The target is a glutaredoxin domain-containing protein from Blepharisma stoltei.

Target sequence: MGCYCSGEDRHSDFHGCVNPFVQVVNDQIKEYDVIIYSKSKDEKSFEAKNLLRKYSIAFEYFELDKLNDDNQVHCVLVELTEKRHPPYIFINGKFWGGIVELQKGLESGEIKALLA

Starting minibinder: QSLKSEFSELQQIIFNILLQQLRRAAQQGSEKAVREVLRLIKQGIRIMKRIRKEIDAVEAALQQQQ

A model of the two together, with the target as the first chain:
């Protein structure tokens, strides 16, 4: 059962190892209160970062198109979230969604309540 | 503000380097190398988070002095 994603068509059999990029992503999303996996030239990714800045919410981000990982982090995100395109927004270790879900959660006050 | 921006860029660079090492270890088929790089990545995430908290604390203290 290889790792398949929209930009990579390669099995990821690591000689009996589980896909190690799953561990990396899981460790990352657990350690940060708000983390965005973005794309450097993606309009929706840019809007998500600007929305968080507008609401004065601290966040970390990593740009998938600048990672030299053979697209493995992006592949893991697609499998975890069933979302094919950035941004991927995680809050308190849970997938929140993309730009639409972020905007709704900020406008409702739900996200700020979760981070208090 | 320039400190937060510079640290964010440093985090990107460090994370990318560690991911390259993970890919290399996985391509070599070495379970020991993969586990070692995963350990380093986890340690790096925790160190970077700690540093970010210190930067935030310094910036908050400076704002209260104004």
């Amino acid at each position: 059962m290889g790792c398949y994603c929209s930009g990579e068509d390669r099995h990821s059999d690591f000689h009996g190892c589980v896909n190690p990029f799953v561990q990396v992503v899981n460790d990352q999303i657990k350690e940060y209160d708000v983390i965005i996996y973005s794309k450097s030239k993606d309009e929706k990714s840019f809007e998500a970062k600007n929305l968080l800045r507008k609401y004065s919410i601290a966040f970390e981000y990593f740009e998938l198109d600048k990672l030299n990982d053979d697209n493995q982090v992006h592949c893991v995100l697609v499998e975890l979230t069933e979302k094919r395109h950035p941004p991927y927004i995680f809050i308190n270790g849970k997938f929140w969604g993309g730009i639409v879900e972020l905007q709704k959660g900020l406008e409702s006050g739900e996200i700020k309540a979760l981070l208090a | 503000q320039s400190l937060k921006s510079e640290f964010s860029e440093l985090q990107q660079i460090i994370f990318n380097i560690l991911l390259q090492q993970l890919r290399r270890a996985a391509q070599q088929g070495s379970e020991k190398a993969v586990r070692e790089v995963l350990r380093l990545i986890k340690q790096g995430i925790r160190i970077m988070k700690r540093i970010r908290k210190e930067i935030d604390a310094v910036e908050a203290a400076l704002q209260q002095q104004q």

All structures and binding effects described here are computed predictions, not measurements.

## Candidate 1: position 32

Lys32Ala on the binder leaves predicted binding level with the starting design, which remains the reference. Neither side chain at this helix 2 position makes steady contact with the target, so the lysine's charge appears dispensable.

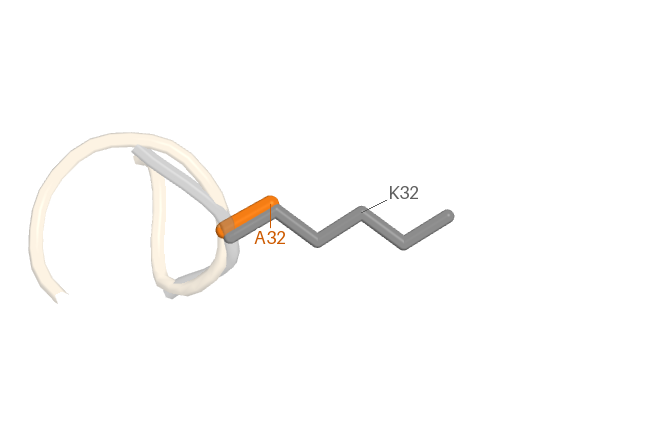
Lys32Ala, with no target residue close enough to draw; close-ups show the old side chain in gray, the new in orange and target residues in blue. Here and below, any dashes link polar atoms that lie close in one sampled model; a bond that most other predictions lack is treated as absent in the text.

## Candidate 2: positions 15, 19 and 49

Phe15Gln + Leu19Ala + Lys49Arg is predicted to be highly detrimental to binding. In helix 1, Phe15 packs against target Val24, Gln28, Phe62 and Leu67, while Leu19 meets target Phe21, Leu67, Asp69 and Val73. Gln15 keeps only Phe62, and Ala19 only Phe21. Arg49 adds a salt bridge to target Asp33, but this apparently cannot offset uncovering a largely hydrophobic patch.

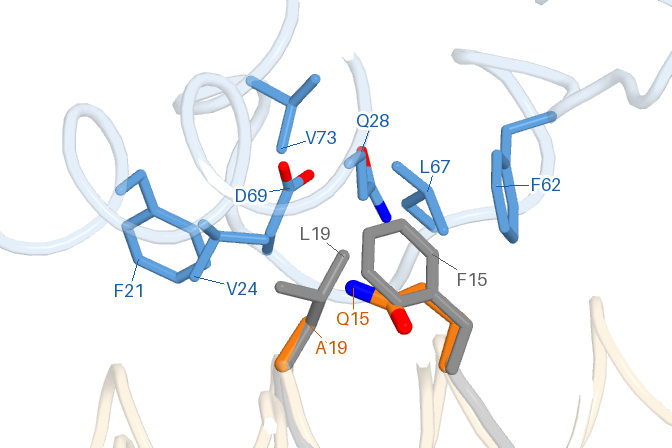
Leu19Ala and Phe15Gln, with target Phe21, Val24, Phe62, Leu67 and Val73.

## Candidate 3: positions 12, 22 and 42

If you make Gln12Glu + Leu22Met + Lys42Gln, predicted binding goes down. Gln12 hydrogen-bonds to the backbone of target Tyr61 and Glu63; Glu12 loses these bonds and puts a negative charge near Glu63. Met22 and Gln42 keep their predecessors' partners, so repulsion is a plausible cause, though it is not isolated.

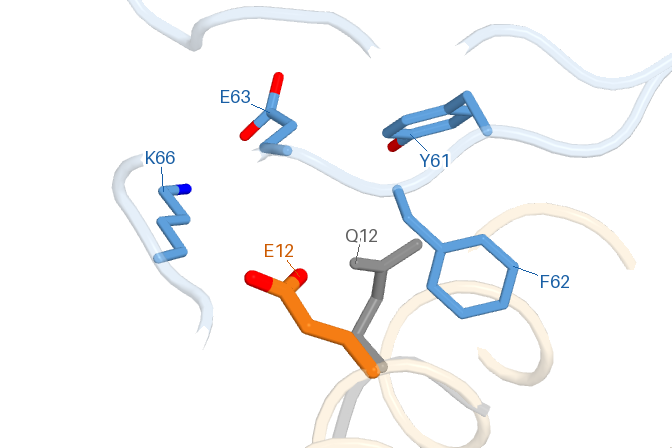
Gln12Glu, with target Tyr61, Phe62 and Glu63.

## Candidate 4: position 22

Leu22Tyr produces much looser modelled binding than the reference. Leu22 rests on target Pro20 and Phe21. Tyrosine keeps both, reaches Val24 and hydrogen-bonds to the Pro20 backbone, but binder Val34 and Leu38 lose their hold on that proline. The ring seems to crowd out its neighbours.

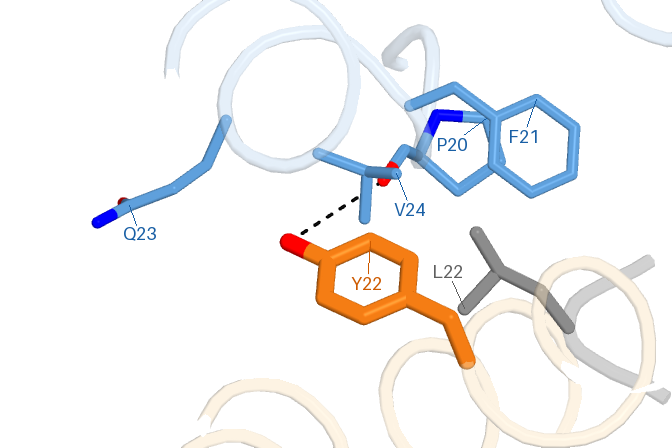
Leu22Tyr, with target Pro20, Phe21 and Val24.

## Candidate 5: positions 15, 23 and 52

The Phe15Trp + Arg23Lys + Arg52Pro variant performs worse than the reference in prediction. The larger Trp15 loses target Val24 and Leu67. Lys23 trades a hydrogen bond with target Asn68 for a salt bridge with Asp70. Pro52 gives up the salt bridge to target Glu60 and may distort helix 2. Any of these could contribute.

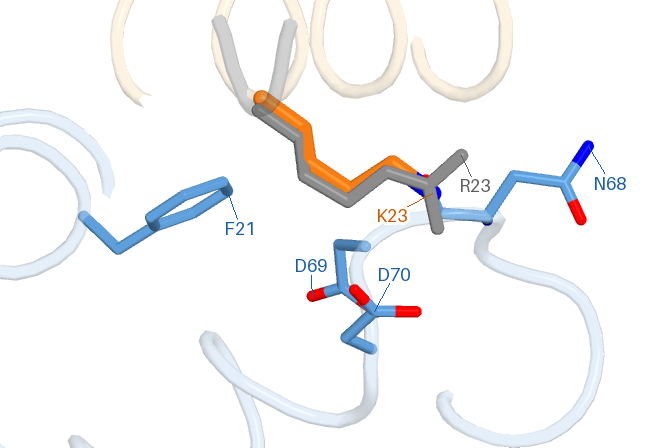
Arg23Lys, with target Asn68, Asp69 and Asp70.

## Candidate 6: positions 12, 31 and 42

Gln12Asn + Glu31Ser + Lys42His lowers predicted binding. Asn12 preserves the backbone hydrogen bonds but no longer packs against target Tyr61. His42 only grazes target Asp27, where Lys42 lay against it, and binder position 31 has no steady partner either way. Shorter reach at 12 or 42 may be the cost.

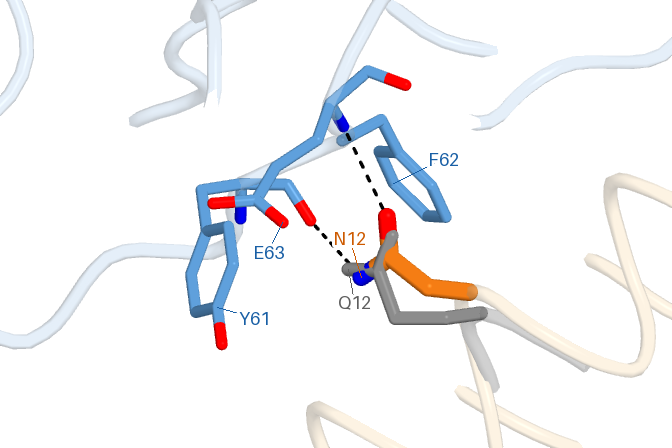
Gln12Asn, with target Tyr61, Phe62 and Glu63.

## Candidate 7: position 38

Leu38Phe is expected to be strongly detrimental to binding. In helix 2, Leu38 fits against target Pro20 and Gln23. Phenylalanine leaves Pro20 for Val24, and binder Ile45 loses target Asp27. Both side chains are hydrophobic, so shape is the likely problem.

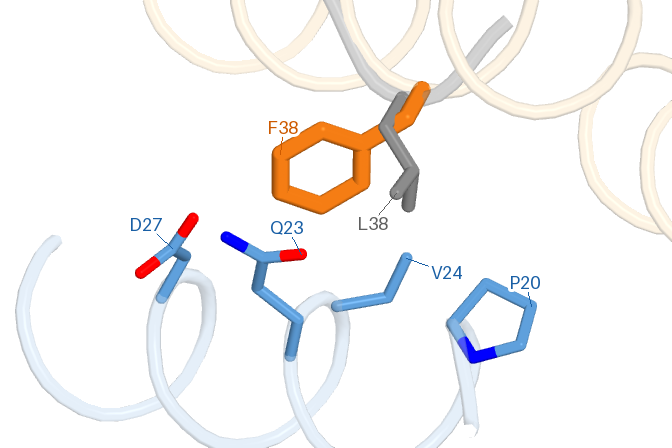
Leu38Phe, with target Pro20, Gln23, Val24 and Asp27.

## Candidate 8: position 16

With Asn16Val, predicted binding goes up, and this candidate becomes the reference. Asn16 touches target Leu67 and Asn68 and hydrogen-bonds to the latter's backbone. Valine keeps only Leu67, and binder Gln12 loses its bond to target Glu63. A nonpolar group may suit Leu67 better and costs less to strip of water, though the contacts alone do not explain the gain.

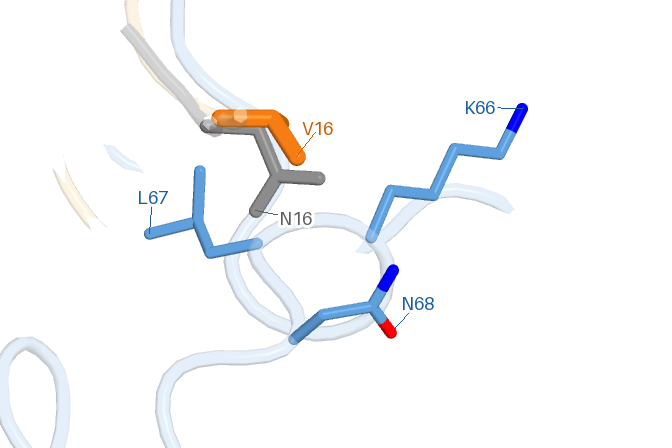
Asn16Val, with target Lys66, Leu67 and Asn68.

## Candidate 9: position 26

Ala26Val produces predicted binding about equivalent to the reference, which stays unchanged. Alanine here in helix 1 has no steady partner, and valine merely brushes target Pro20, probably too lightly to matter.

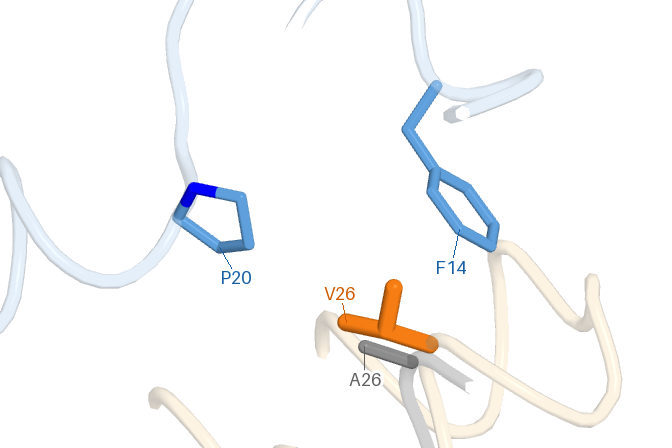
Ala26Val, with target Phe14 and Pro20.

## Candidate 10: positions 9, 31 and 52

Against the target, Glu9Ser + Glu31Gln + Arg52His is modelled as worse than the reference. His52 replaces the salt bridge to target Glu60 with a hydrogen bond, and binder Lys49 loses its salt bridge to target Glu31. Binder positions 9 and 31 have little or no contact, so weaker charge pairing is a reasonable suspect.

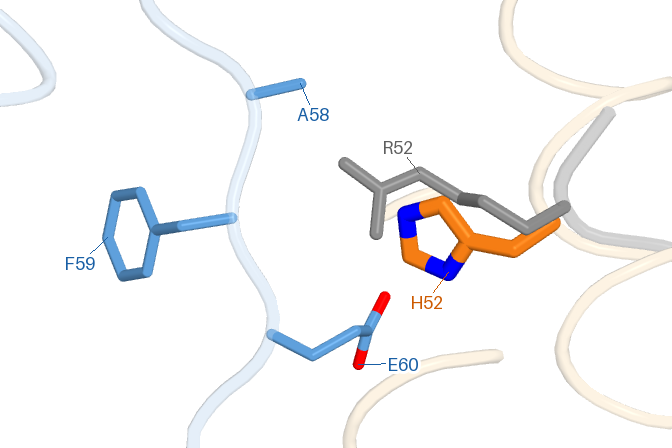
Arg52His, with target Ala58, Phe59 and Glu60.

## Candidate 11: positions 26, 32 and 55

Ala26Val + Lys32Ala + Ile55Val raises predicted binding, and all three mutations join Val16 in the new reference. Val26 again just brushes target Pro20, while binder positions 32 and 55 have no steady contact before or after. The first two mutations were neutral separately, but Ile55Val is not tested alone, so credit goes to the combination. The contacts offer no explanation.

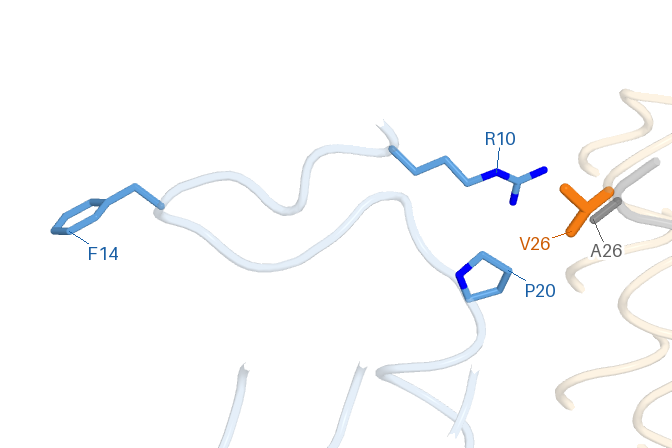
Ala26Val, with target Arg10, Phe14 and Pro20.

## Candidate 12: position 11

Gln11Tyr is likely detrimental to binding relative to the reference. This helix 1 residue exchanges a hydrogen bond with target Glu60 for packing against Phe62, and binder Arg23 loses its bond to the backbone of target Asn68. Aromatic contact seems a poor trade for the polar pairing.

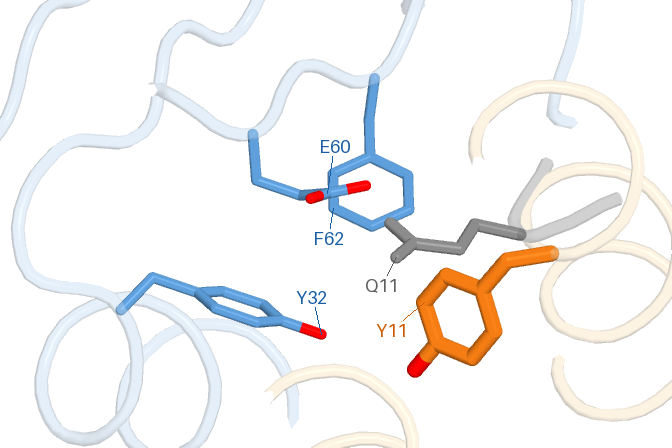
Gln11Tyr, with target Tyr32, Glu60 and Phe62.

## Candidate 13: positions 11, 38 and 42

If you make Gln11Asn + Leu38Phe + Lys42Gly, predicted binding drops steeply. Asn11 retains the bond to target Glu60 and adds one to Tyr32. However, Phe38 again abandons target Pro20, and Gly42 has no side chain to meet target Asp27. Leu38Phe was very costly alone and may account for much of the loss.

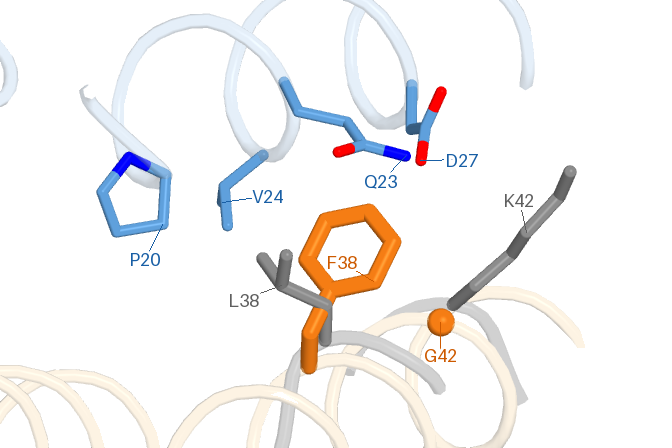
Leu38Phe and Lys42Gly, with target Pro20, Gln23, Val24 and Asp27.

## Candidate 14: positions 15, 16 and 19

Phe15Leu + Val16Leu + Leu19Phe produces far looser computed binding. Leu15 holds only target Phe62, while Leu16 still meets Leu67. Phe19 picks up target Val24 but loses Phe21 and Asp69. All three positions stay hydrophobic, suggesting that this patch is sensitive to where the ring sits.

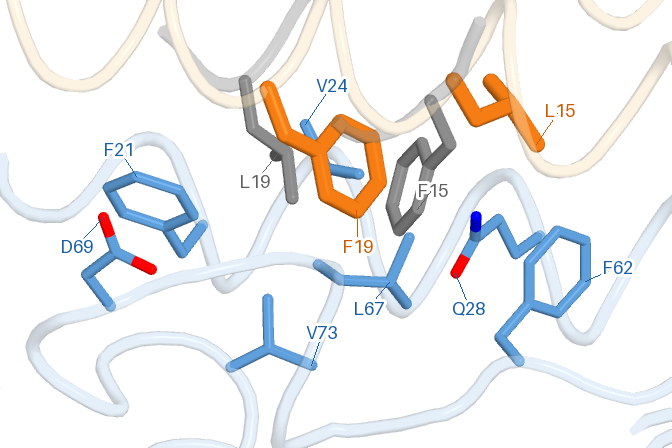
Leu19Phe and Phe15Leu, with target Phe21, Val24, Phe62, Leu67 and Val73.

## Candidate 15: position 38

The Leu38Trp variant is predicted to perform far worse than the reference. Tryptophan gains a hydrogen bond to target Asp27 but loses Pro20, and binder Ile45 again parts from Asp27. The resemblance to phenylalanine suggests that this site accommodates aromatic bulk poorly.

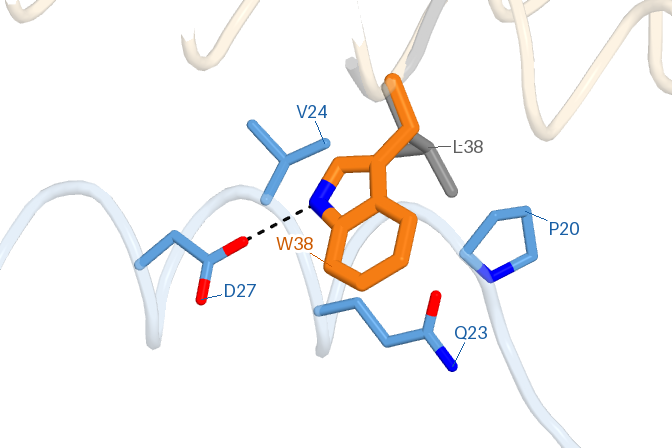
Leu38Trp, with target Pro20, Gln23 and Asp27.

## Candidate 16: position 4

Lys4Ser increases predicted binding and is carried into the reference. Neither residue, near the start of helix 1, steadily touches the target. Further along, binder Gln11 gains packing against target Phe62, and binder Gln12 shifts from Phe62 to Glu63. The helix may settle differently, but the cause is uncertain.

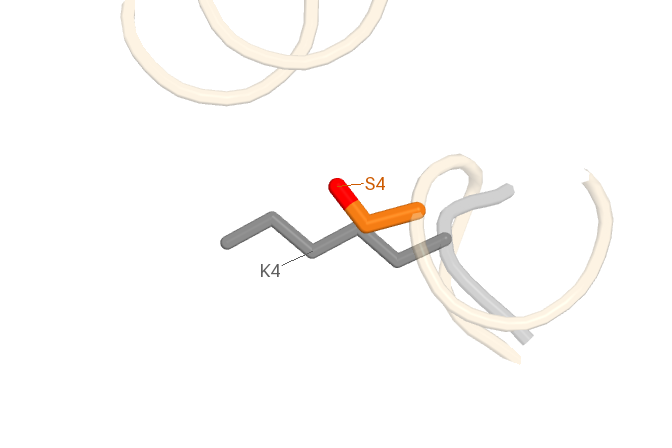
Lys4Ser, with no target residue close enough to draw.

## Candidate 17: position 63

Gln63Glu is likely neutral for binding and is not kept. Near the end of helix 2, neither side chain has a steady target partner, which probably explains why the added charge is tolerated.

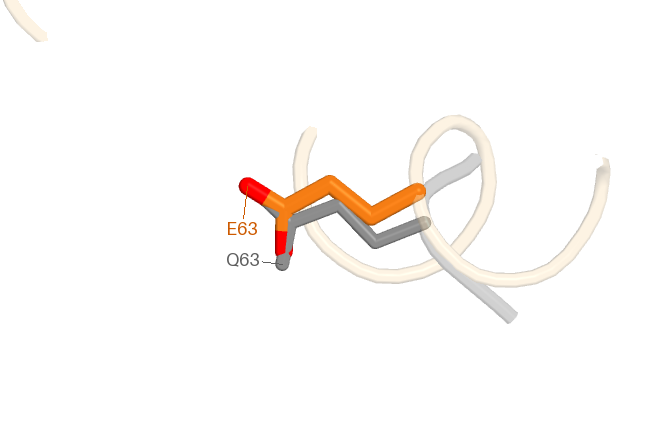
Gln63Glu, with no target residue near enough to show.

## Candidate 18: position 45

With Ile45Leu, predicted binding goes down. In helix 2, Ile45 spans target Asp27, Gln28, Glu31 and Tyr32, whereas leucine reaches only Asp27 and Gln28. Since the two are isomers, branching near the backbone probably gives isoleucine the better fit.

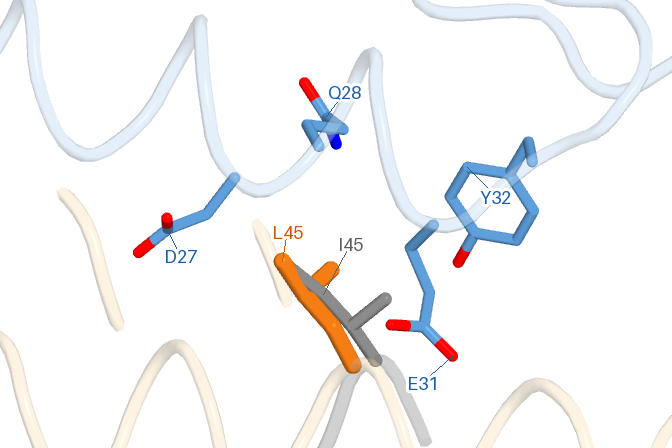
Ile45Leu, with target Asp27, Gln28, Glu31 and Tyr32.

## What this target asks of a binder

The best design overall is candidate 16, carrying Lys4Ser + Asn16Val + Ala26Val + Lys32Ala + Ile55Val. It is predicted to bind far better than the start, with a confidently modelled interface.

Final sequence: QSLSSEFSELQQIIFVILLQQLRRAVQQGSEAAVREVLRLIKQGIRIMKRIRKEVDAVEAALQQQQ

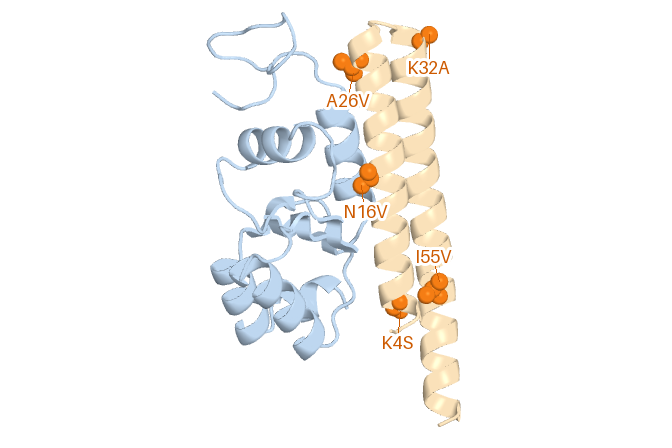
The final complex, with the target in pale blue, the binder in pale orange and side chains that differ from the start as orange spheres.

The predictions favor a closely fitted hydrophobic centre. Binder Phe15 and Leu19 cover the patch formed by target Phe21, Val24, Phe62, Leu67 and Val73, with a small nonpolar Val16 beside Leu67. Leucines at 22 and 38 suit target Pro20, and isoleucine at 45 suits the surface from target Asp27 to Tyr32.

Around this centre, they favor neutral amides at binder positions 11 and 12, facing target Glu60 and the backbone near Glu63. Long basic side chains face the acids: binder Lys42 at target Asp27, Lys49 at Glu31 and Arg52 at Glu60. Support for these basic residues, and for positions 12, 15 and 19, comes from contacts and combined mutations, so it is less direct.

The predictions argue against aromatic rings at binder positions 11, 22 and 38, and more tentatively against an acid at 12 or reshaping 15 and 19. An added hydrogen bond does not appear to repay disrupted packing. Positions outside the interface remain worth varying, since changes there can improve predicted binding.